How a small designed protein grips an edge strand of shikimate kinase

The most distinctive residue of this site is an aspartate on the target, an acid just ahead of a short, mostly hydrophobic strand whose edge is open to a partner. The target is shikimate kinase, an enzyme of the pathway that makes aromatic amino acids in bacteria and plants. The binder is a 70-residue minibinder. The structures, and every effect on binding described here, come from a prediction model's judgement of the interface; nothing was measured.

Target sequence: MAKHNSIYLVGPMGAGKSTIGRLLAKALGIPFVDSDKEIERKTGVSIPMIFEYEGEAGFRKREADAIADLTELNPVILATGGGAVLIPENRTRLSANGFIVYLHCPVDKQLERTHKDSNRPLIKTANPRQRLLELFELREPIYRQLADMVVDTGHTSSRTVVKQILRVFEKSPS

Starting binder: HVSYAIRVNGDRAVAFLFYDNYSVKIRFSIDKNGNPIASDRGLKFLAEDMGFKSKKEAEEFLKELVKLAQ

Structure prediction before any mutation:
């Protein structure tokens, strides 16, 4: 299994996983895939609807199935959902099959970016900053333990982040 | 500008390379003789980053870091 050929992006919403992932895919000439989009493609419904009808447990099962399928693609740039790392099976598959980059985004920057996108489910809460802090505290140690590379995106342009990832990634062929 | 750290837990270890806004991990194991066993990817990256001539020099660097951590 050639885990040096794929890049997997982990991190919270607002960290730029989709933007950076598409730029990486373009630069490397390989496909970009998104696990949340794959879930929606397979089910034919939105993720909020999956949560409503099947709960979080149902969503996490579908997410694990999507990650299992997408990590068998080689090569690929994969953007994962923010909570995908909570499931040990997902962590095992990601670690086994690709170069994992944690796109770190400070909570204040996440809040700023999600307020610009009023369709994000996170803004439905009465205290979105407190919710983001709770998610960060739960997930941050897991992202850091899992990642091969951690990049702070809060004050760094997507172009610079892409260049940094490519320099580290391309120095490590096999 | 590059700083580094090491964490050793039993026969497993991680070397961290820190830059301005990013960091890279090199994960490896330690055999019964104290020799590091790391992937070709990690050793090639370390050699290029630190200016070593070979993967063997990168292995020797990791071995010294393990000694210092103990």
């Amino acid at each position: 299994m050639a885990k040096h050929n794929s890049i997997y992006l982990v991190g919270p919403m607002g960290a730029g996983k989709s933007t950076i992932g598409r730029l990486l895919a373009k630069a490397l000439g390989i496909p970009f895939v998104d696990s949340d989009k794959e879930i929606e493609r397979k089910t034919g419904v939105s993720i909020p609807m999956i949560f409503e009808y099947e709960g979080e447990a149902g969503f996490r099962k579908r997410e694990a199935d999507a990650i299992a399928d997408l990590t068998e693609l080689n090569p690929v740039i994969l953007a994962t959902g923010g909570g995908a790392v909570l499931i040990p099976e997902n962590r095992t598959r990601l670690s086994a099959n690709g170069f994992i980059v944690y796109l770190h985004c400070p909570v204040d920057k996440q809040l700023e970016r999600t307020h610009k996108d009023s369709n994000r489910p996170l803004i439905k809460t009465a205290n979105p900053r407190q919710r983001l802090l709770e998610l960060f505290e739960l997930r941050e140690p897991i992202y850091r333990q899992l990642a091969d590379m951690v990049v702070d995106t809060g004050h760094t342009s997507s172009r610079t982040v892409v260049k940094q990832i490519l320099r580290v990634f391309e120095k490590s062929p096999s | 500008h590059v700083s580094y750290a090491i964490r050793v837990n039993g026969d497993r270890a991680v070397a961290f390379l820190f830059y301005d806004n990013y960091s890279v991990k090199i994960r490896f194991s330690i055999d019964k003789n104290g020799n590091p066993i790391a992937s070709d990817r990690g050793l090639k990256f370390l050699a290029e980053d630190m200016g070593f001539k070979s993967k063997k020099e990168a292995e020797e660097f990791l071995k010294e870091l393990v000694k210092l951590a103990q």

That aspartate is D148 of the target, and the strand after it runs M149, V150, V151, D152. In the starting model, the binder's third strand lies antiparallel to it, with backbone hydrogen bonds from N21 to D152, S23 to V150 and K25 to D148. The binder's R27 forms a salt bridge with D148, and its side chain also hydrogen-bonds to nearby target backbone, as does that of K25. Beside the strand lies a target helix carrying Q164, R167, V168, E170 and K171, followed by a tail with S172 and P173. The binder's first helix, with R41, F45 and E48, faces that region.

The first step made two swaps, Y22T in strand 3 and D49E in helix 1. With both in place, the binder was predicted to bind the target better, and they became the parent. Y22 had rested against the target's M149, V151 and Q164, and T22 touched the same three. D49 had made no lasting contact, whereas E49 formed salt bridges with R167 and K171. The longer acidic side chain probably reached those bases more easily, though the pair was not separated, so neither swap can claim the gain.

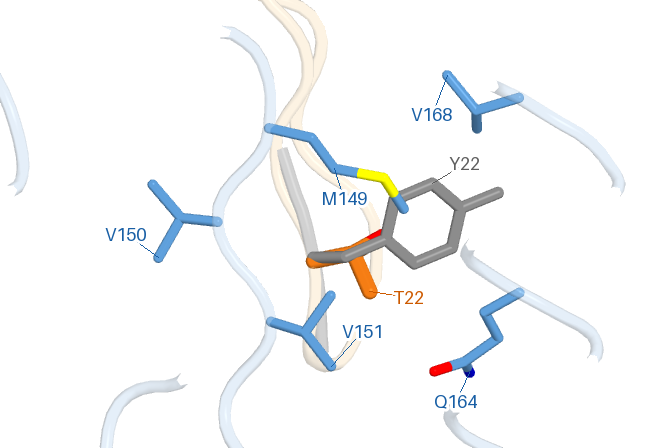
Y22T, with the old side chain in gray, the new one in orange and the target's M149, V150, V151, Q164 and V168 in blue. In every panel, a dashed line is a polar contact in that particular model; only those that persist from model to model count as bonds in the text.

The next step returned to the same strand position with T22F alone. Predicted affinity for the target increased relative to the parent, a plain gain, and F22 was carried forward. The list of neighbors did not change: M149, V151 and Q164 before and after. The likely difference is in how well they were covered, since phenylalanine offers a much larger nonpolar surface to the methionine and valine than threonine does.

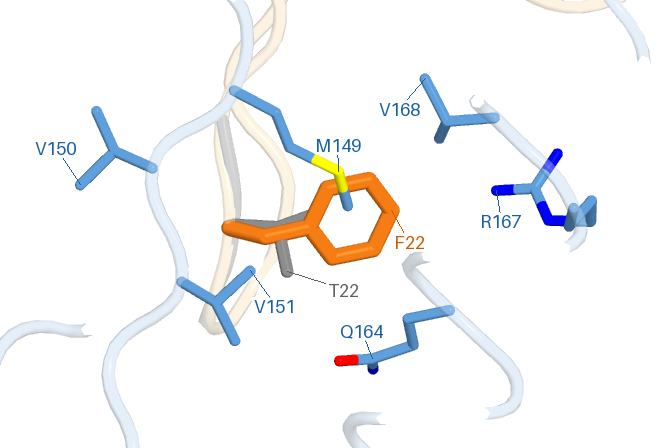
T22F beside the target's M149, V150, V151, Q164, R167 and V168.

Then came F22H together with R41A, at the start of helix 1. Introduced into this binder, the two were predicted to impair binding badly, and the parent stayed as it was. H22 still touched M149, V151 and Q164. R41 had lain against the target's K3 and S172, despite the like charge of K3, while A41 did little more than graze P173. K25 also lost its contact with A147. A more polar ring over a hydrophobic patch may have hurt, but the loss cannot be divided between the swaps.

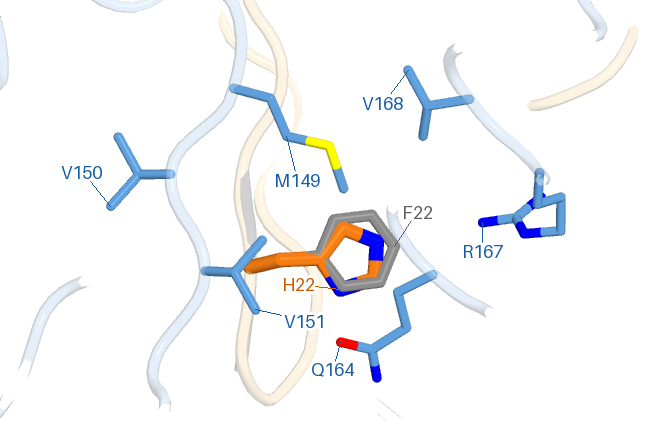
F22H beside the target's M149, V150, V151, Q164, R167 and V168.

Three neighbors in helix 1 were changed next: F45H, E48K and E49I. Following these swaps, the complex was predicted to be far less stable, and they were dropped. F45 had covered V168, K171 and P173; H45 instead met E170 and hydrogen-bonded to the backbone of V168. E48 and E49 had both paired with K171, and E49 with R167 as well. K48 barely reached R167, and I49 kept only a backbone hydrogen bond to R167 and a contact with V168. The binder also shifted in its modelled position, gaining an R41 salt bridge with E170 that evidently did not compensate. Removing two acids from a basic patch is a plausible cause, but the three swaps came together.

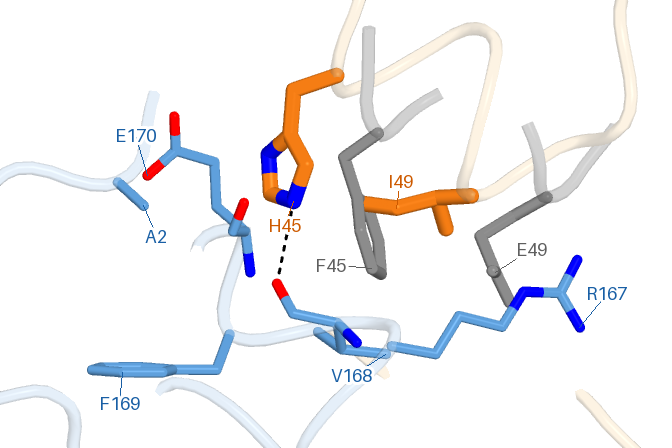
F45H and E49I beside the target's A2, R167, V168, F169 and E170, with the old binder laid onto the new pose.

E48L was then tried alone. My read of the prediction is a probable loss in affinity, plain rather than drastic, so E48 stayed. The glutamate had made a salt bridge with K171; the leucine still lay against that lysine but could offer it no charge. That lost pairing is the likeliest reason, although K25 also gave up its contact with A147.

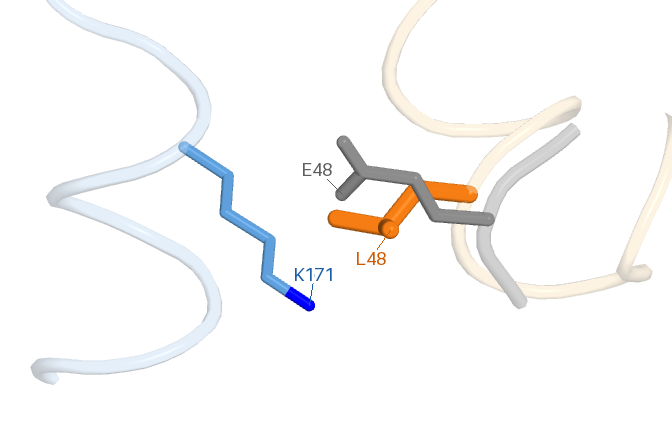
E48L beside the target's K171.

Another helix 1 step combined R41L, E48I and E49P. With them in place, the binder appeared in the predictions to fall far behind the parent, and none was kept. In the parent, R41 lay against K3 and S172, E48 paired with K171, and E49 paired with R167 and K171. For the variant, the model found no placement it could trust, so there are no new contacts to compare. Proline tends to disrupt helices and may have contributed, but the trio cannot be untangled.

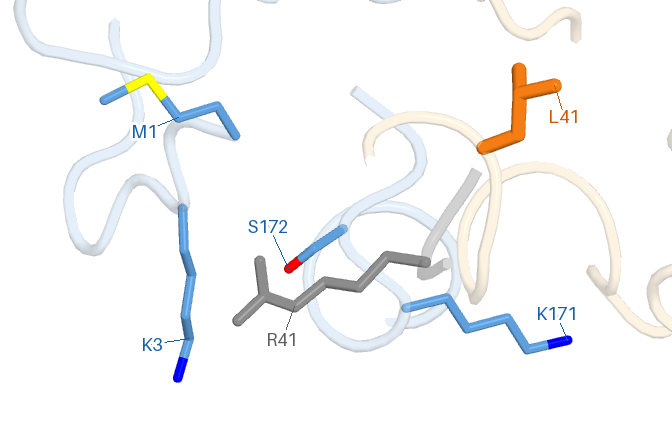
R41L near the target's M1, K3, K171 and S172, with the variant laid onto the earlier design's pose.

V24A, in strand 3, was a single swap. With it in place, the binder was predicted to bind the target much worse, and V24 was retained. The valine had rested against V168 and P173. The alanine only brushed V168 and D148, and K25 lost its contact with A147. The simplest inference is that alanine is too small to fill the space against these nonpolar neighbors.

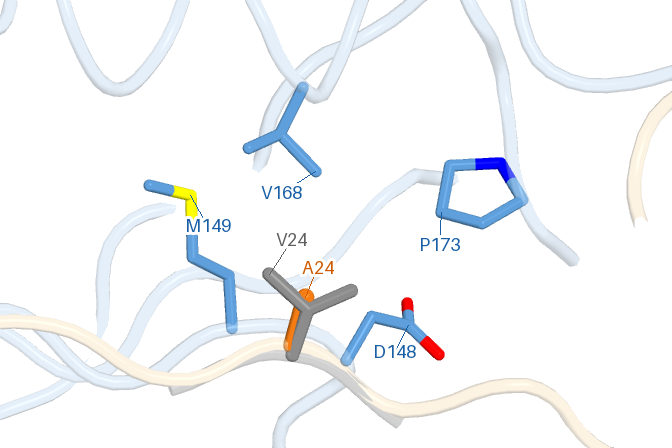
V24A beside the target's D148, M149, V168 and P173.

The following step placed N21K in the loop leading into strand 3. Predicted affinity decreased plainly against the parent, and N21 stayed. Its side chain had hydrogen-bonded to T156 and Q164, while its backbone paired with D152. K21 kept the backbone pairing but lost both side-chain partners. The longer, charged lysine probably could not replace the asparagine's compact polar fit, even with an acid nearby.

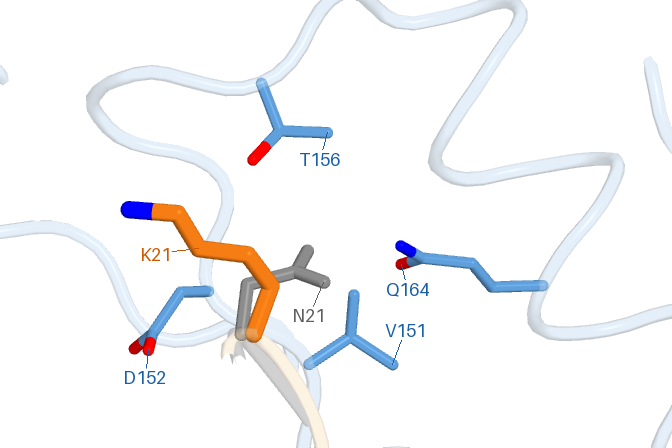
N21K beside the target's V151, D152, T156 and Q164.

F22E, G42Y and E49D were introduced together, one in strand 3 and two in helix 1. In this binder they were predicted to impair binding severely, and the parent was unchanged. F22 had covered M149, V151 and Q164, G42 had only skimmed P173, and E49 had held R167 and K171. Again the model gave no dependable placement, so the new contacts are unknown. A charged carboxylate facing methionine and valine is a reasonable suspect, but not a proven one.

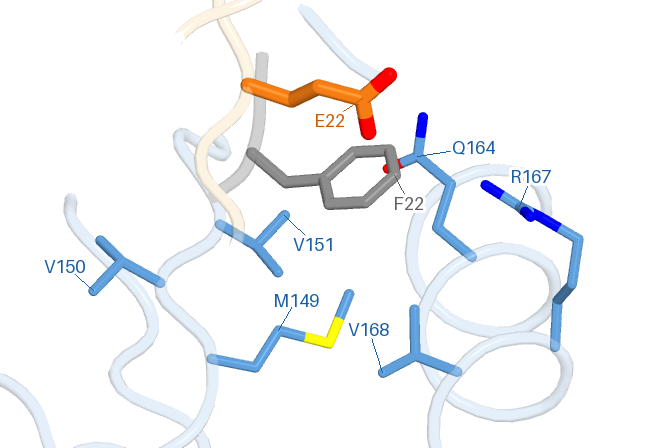
F22E near the target's M149, V150, V151, Q164, R167 and V168, with the variant laid onto the earlier design's pose.

The next three swaps were scattered: F16E in strand 2, S39T in the loop before helix 1, and E59R in helix 2. Following them, the complex was predicted to be more stable, a plain improvement, and all three were carried forward. F16 and E59 had not touched the target, nor did their replacements. S39 had only grazed M1 and P173, while T39 settled against M1. Threonine's extra methyl may have helped there, but the contacts cannot show how much each swap mattered.

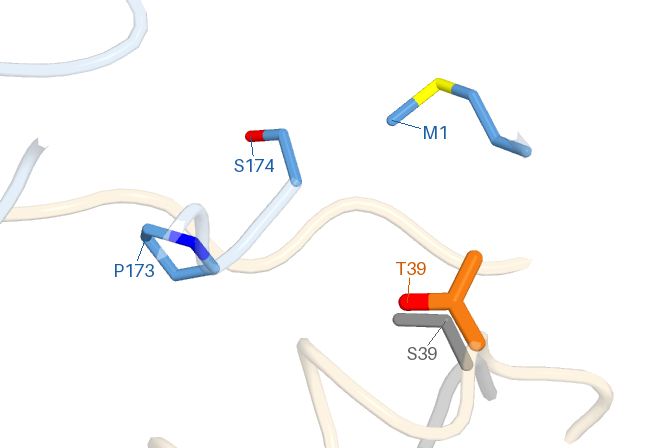
S39T beside the target's M1, P173 and S174.

Y4H in strand 1, I37K in strand 4 and F52L in a loop formed another scattered set. My read of the prediction is probably no real difference, and the parent was kept. None of these positions touched the target before or after. N21 lost its side-chain hydrogen bond to the backbone of D152, apparently without a noticeable net cost.

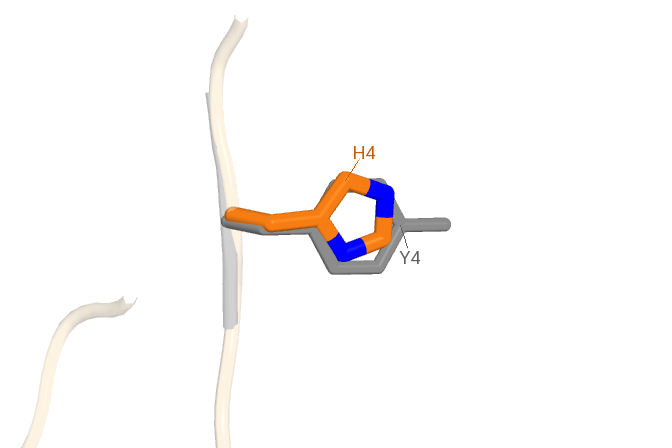
Y4H, with no target residue close enough to be drawn.

A15L in strand 2, S29G in strand 3 and R41K in helix 1 were tried next. The binder appeared in the predictions to underperform the parent, plainly, and the swaps were set aside. Positions 15 and 29 did not touch the target. In this parent, R41 lay against K3 and S172 and hydrogen-bonded to S172 and the backbone of E170; K41 kept only the contact with S172. N21 again lost its bond to the D152 backbone. The contacts do not settle which swap was responsible.

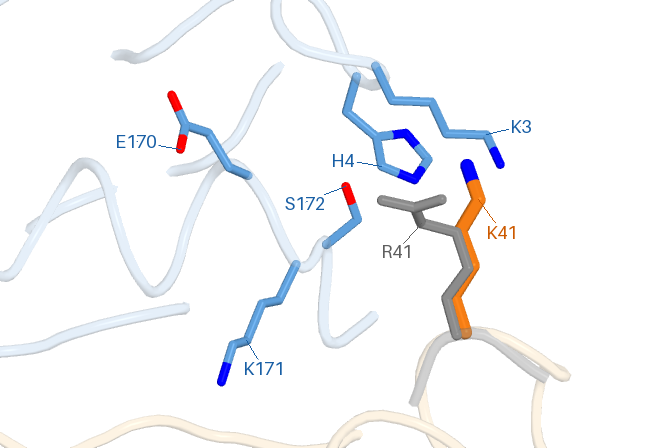
R41K beside the target's K3, H4, E170, K171 and S172.

S29G was then made alone. With it in place, the binder was predicted to bind the target worse, again plainly, so S29 stayed. Neither residue touched the target, so the contacts offer no explanation. Glycine's flexibility may have loosened the binder's own strand. This swap alone could account for at least part of the preceding loss.

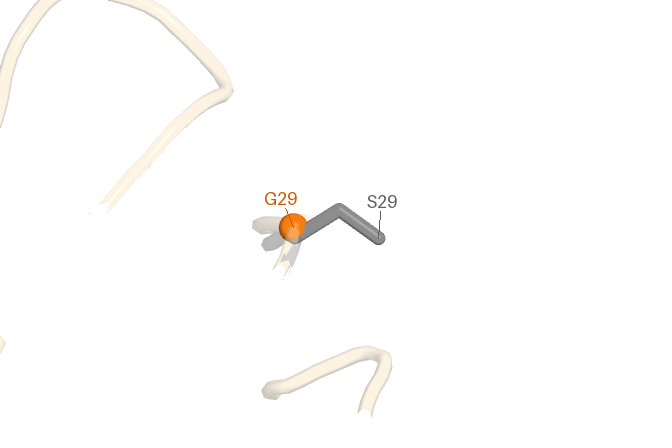
S29G, with no target residue close enough to be drawn.

R41K returned with Y4H and F52L. Predicted affinity was maintained, about level with the parent, and the parent was kept. K41 once more held only S172, giving up K3 and the hydrogen bonds to S172 and the E170 backbone, while positions 4 and 52 stayed clear of the target. N21 also lost its bond to the D152 backbone. Both residues at 41 are long and positively charged, which may be why the exchange was tolerated in this company.

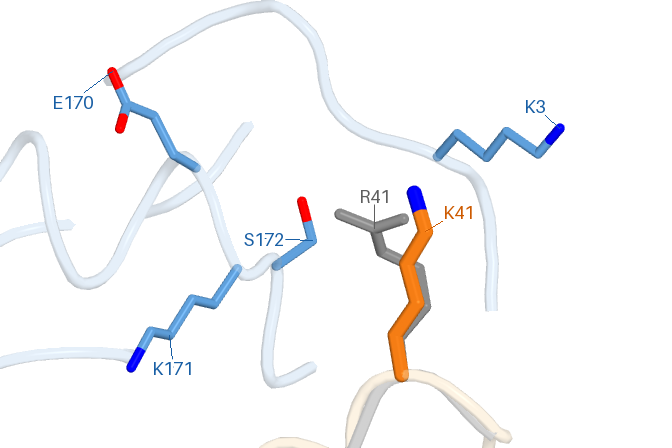
R41K beside the target's K3, E170, K171 and S172.

F22I, F45V and E49L were introduced together. They were predicted to impair binding heavily, and the parent remained. I22 kept M149 and Q164 but lost V151. F45 had covered K171 and P173, whereas V45 met V168. E49's salt bridges with R167 and K171 gave way to a glancing contact between L49 and R167. The binder shifted, and R41 moved from S172 to F169 and the backbone of H4. Less aromatic surface and a missing acid both fit the loss, but their shares are unknown.

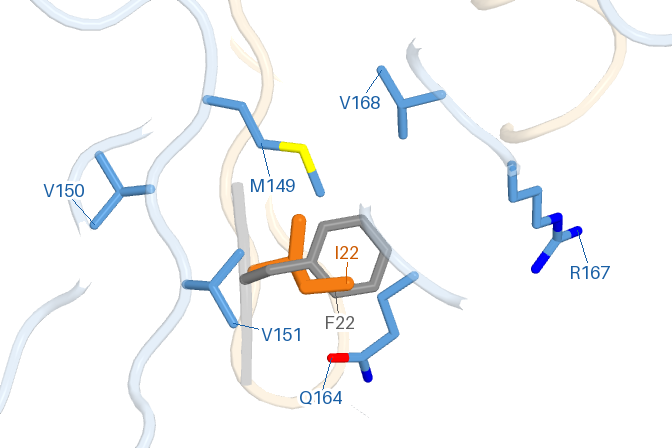
F22I beside the target's M149, V150, V151, Q164, R167 and V168.

The best design overall was therefore the parent carrying Y22F, F16E, S39T, D49E and E59R relative to the start, with a large predicted improvement in binding.

Final binder: HVSYAIRVNGDRAVAELFYDNFSVKIRFSIDKNGNPIATDRGLKFLAEEMGFKSKKEAREFLKELVKLAQ

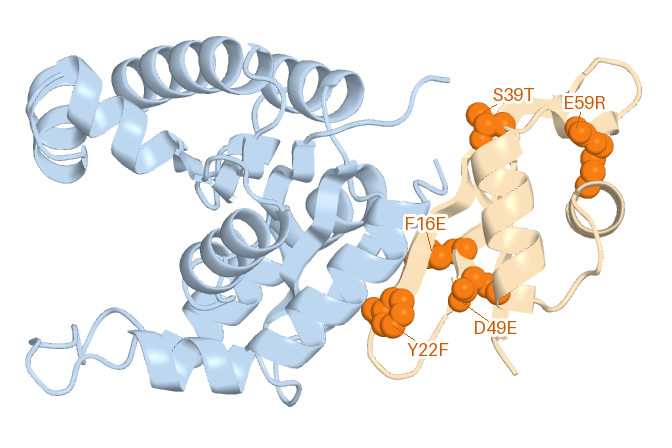
The whole final complex, with the target in pale blue, the binder in pale orange, and the side chains that differ from the start as orange spheres.

What the predictions favor is a binder strand paired with the target's 148–152 edge, flanked by a helix that carries acids. Position 22 wants a broad nonpolar side chain over M149 and V151: phenylalanine beat threonine directly, while histidine, glutamate and isoleucine appeared only in losing combinations. Position 24 needs at least valine's bulk against V168 and P173, and position 21 favors asparagine's small polar side chain near T156 and Q164. On the helix, glutamate at 48 suits K171, and glutamate at 49 is well placed for R167 and K171, though 49 was never tested alone. Phenylalanine at 45 and a long basic residue at 41 look sensible, with the same caution. K25 and R27 grip the target's backbone and D148 throughout the final model, but were never varied. The things to avoid are trimming V24, putting charge or extra polarity over the hydrophobic strand, and stripping acids from the helix that faces R167 and K171. Residues away from the interface deserve care too, since S29G was predicted to cost affinity without touching the target.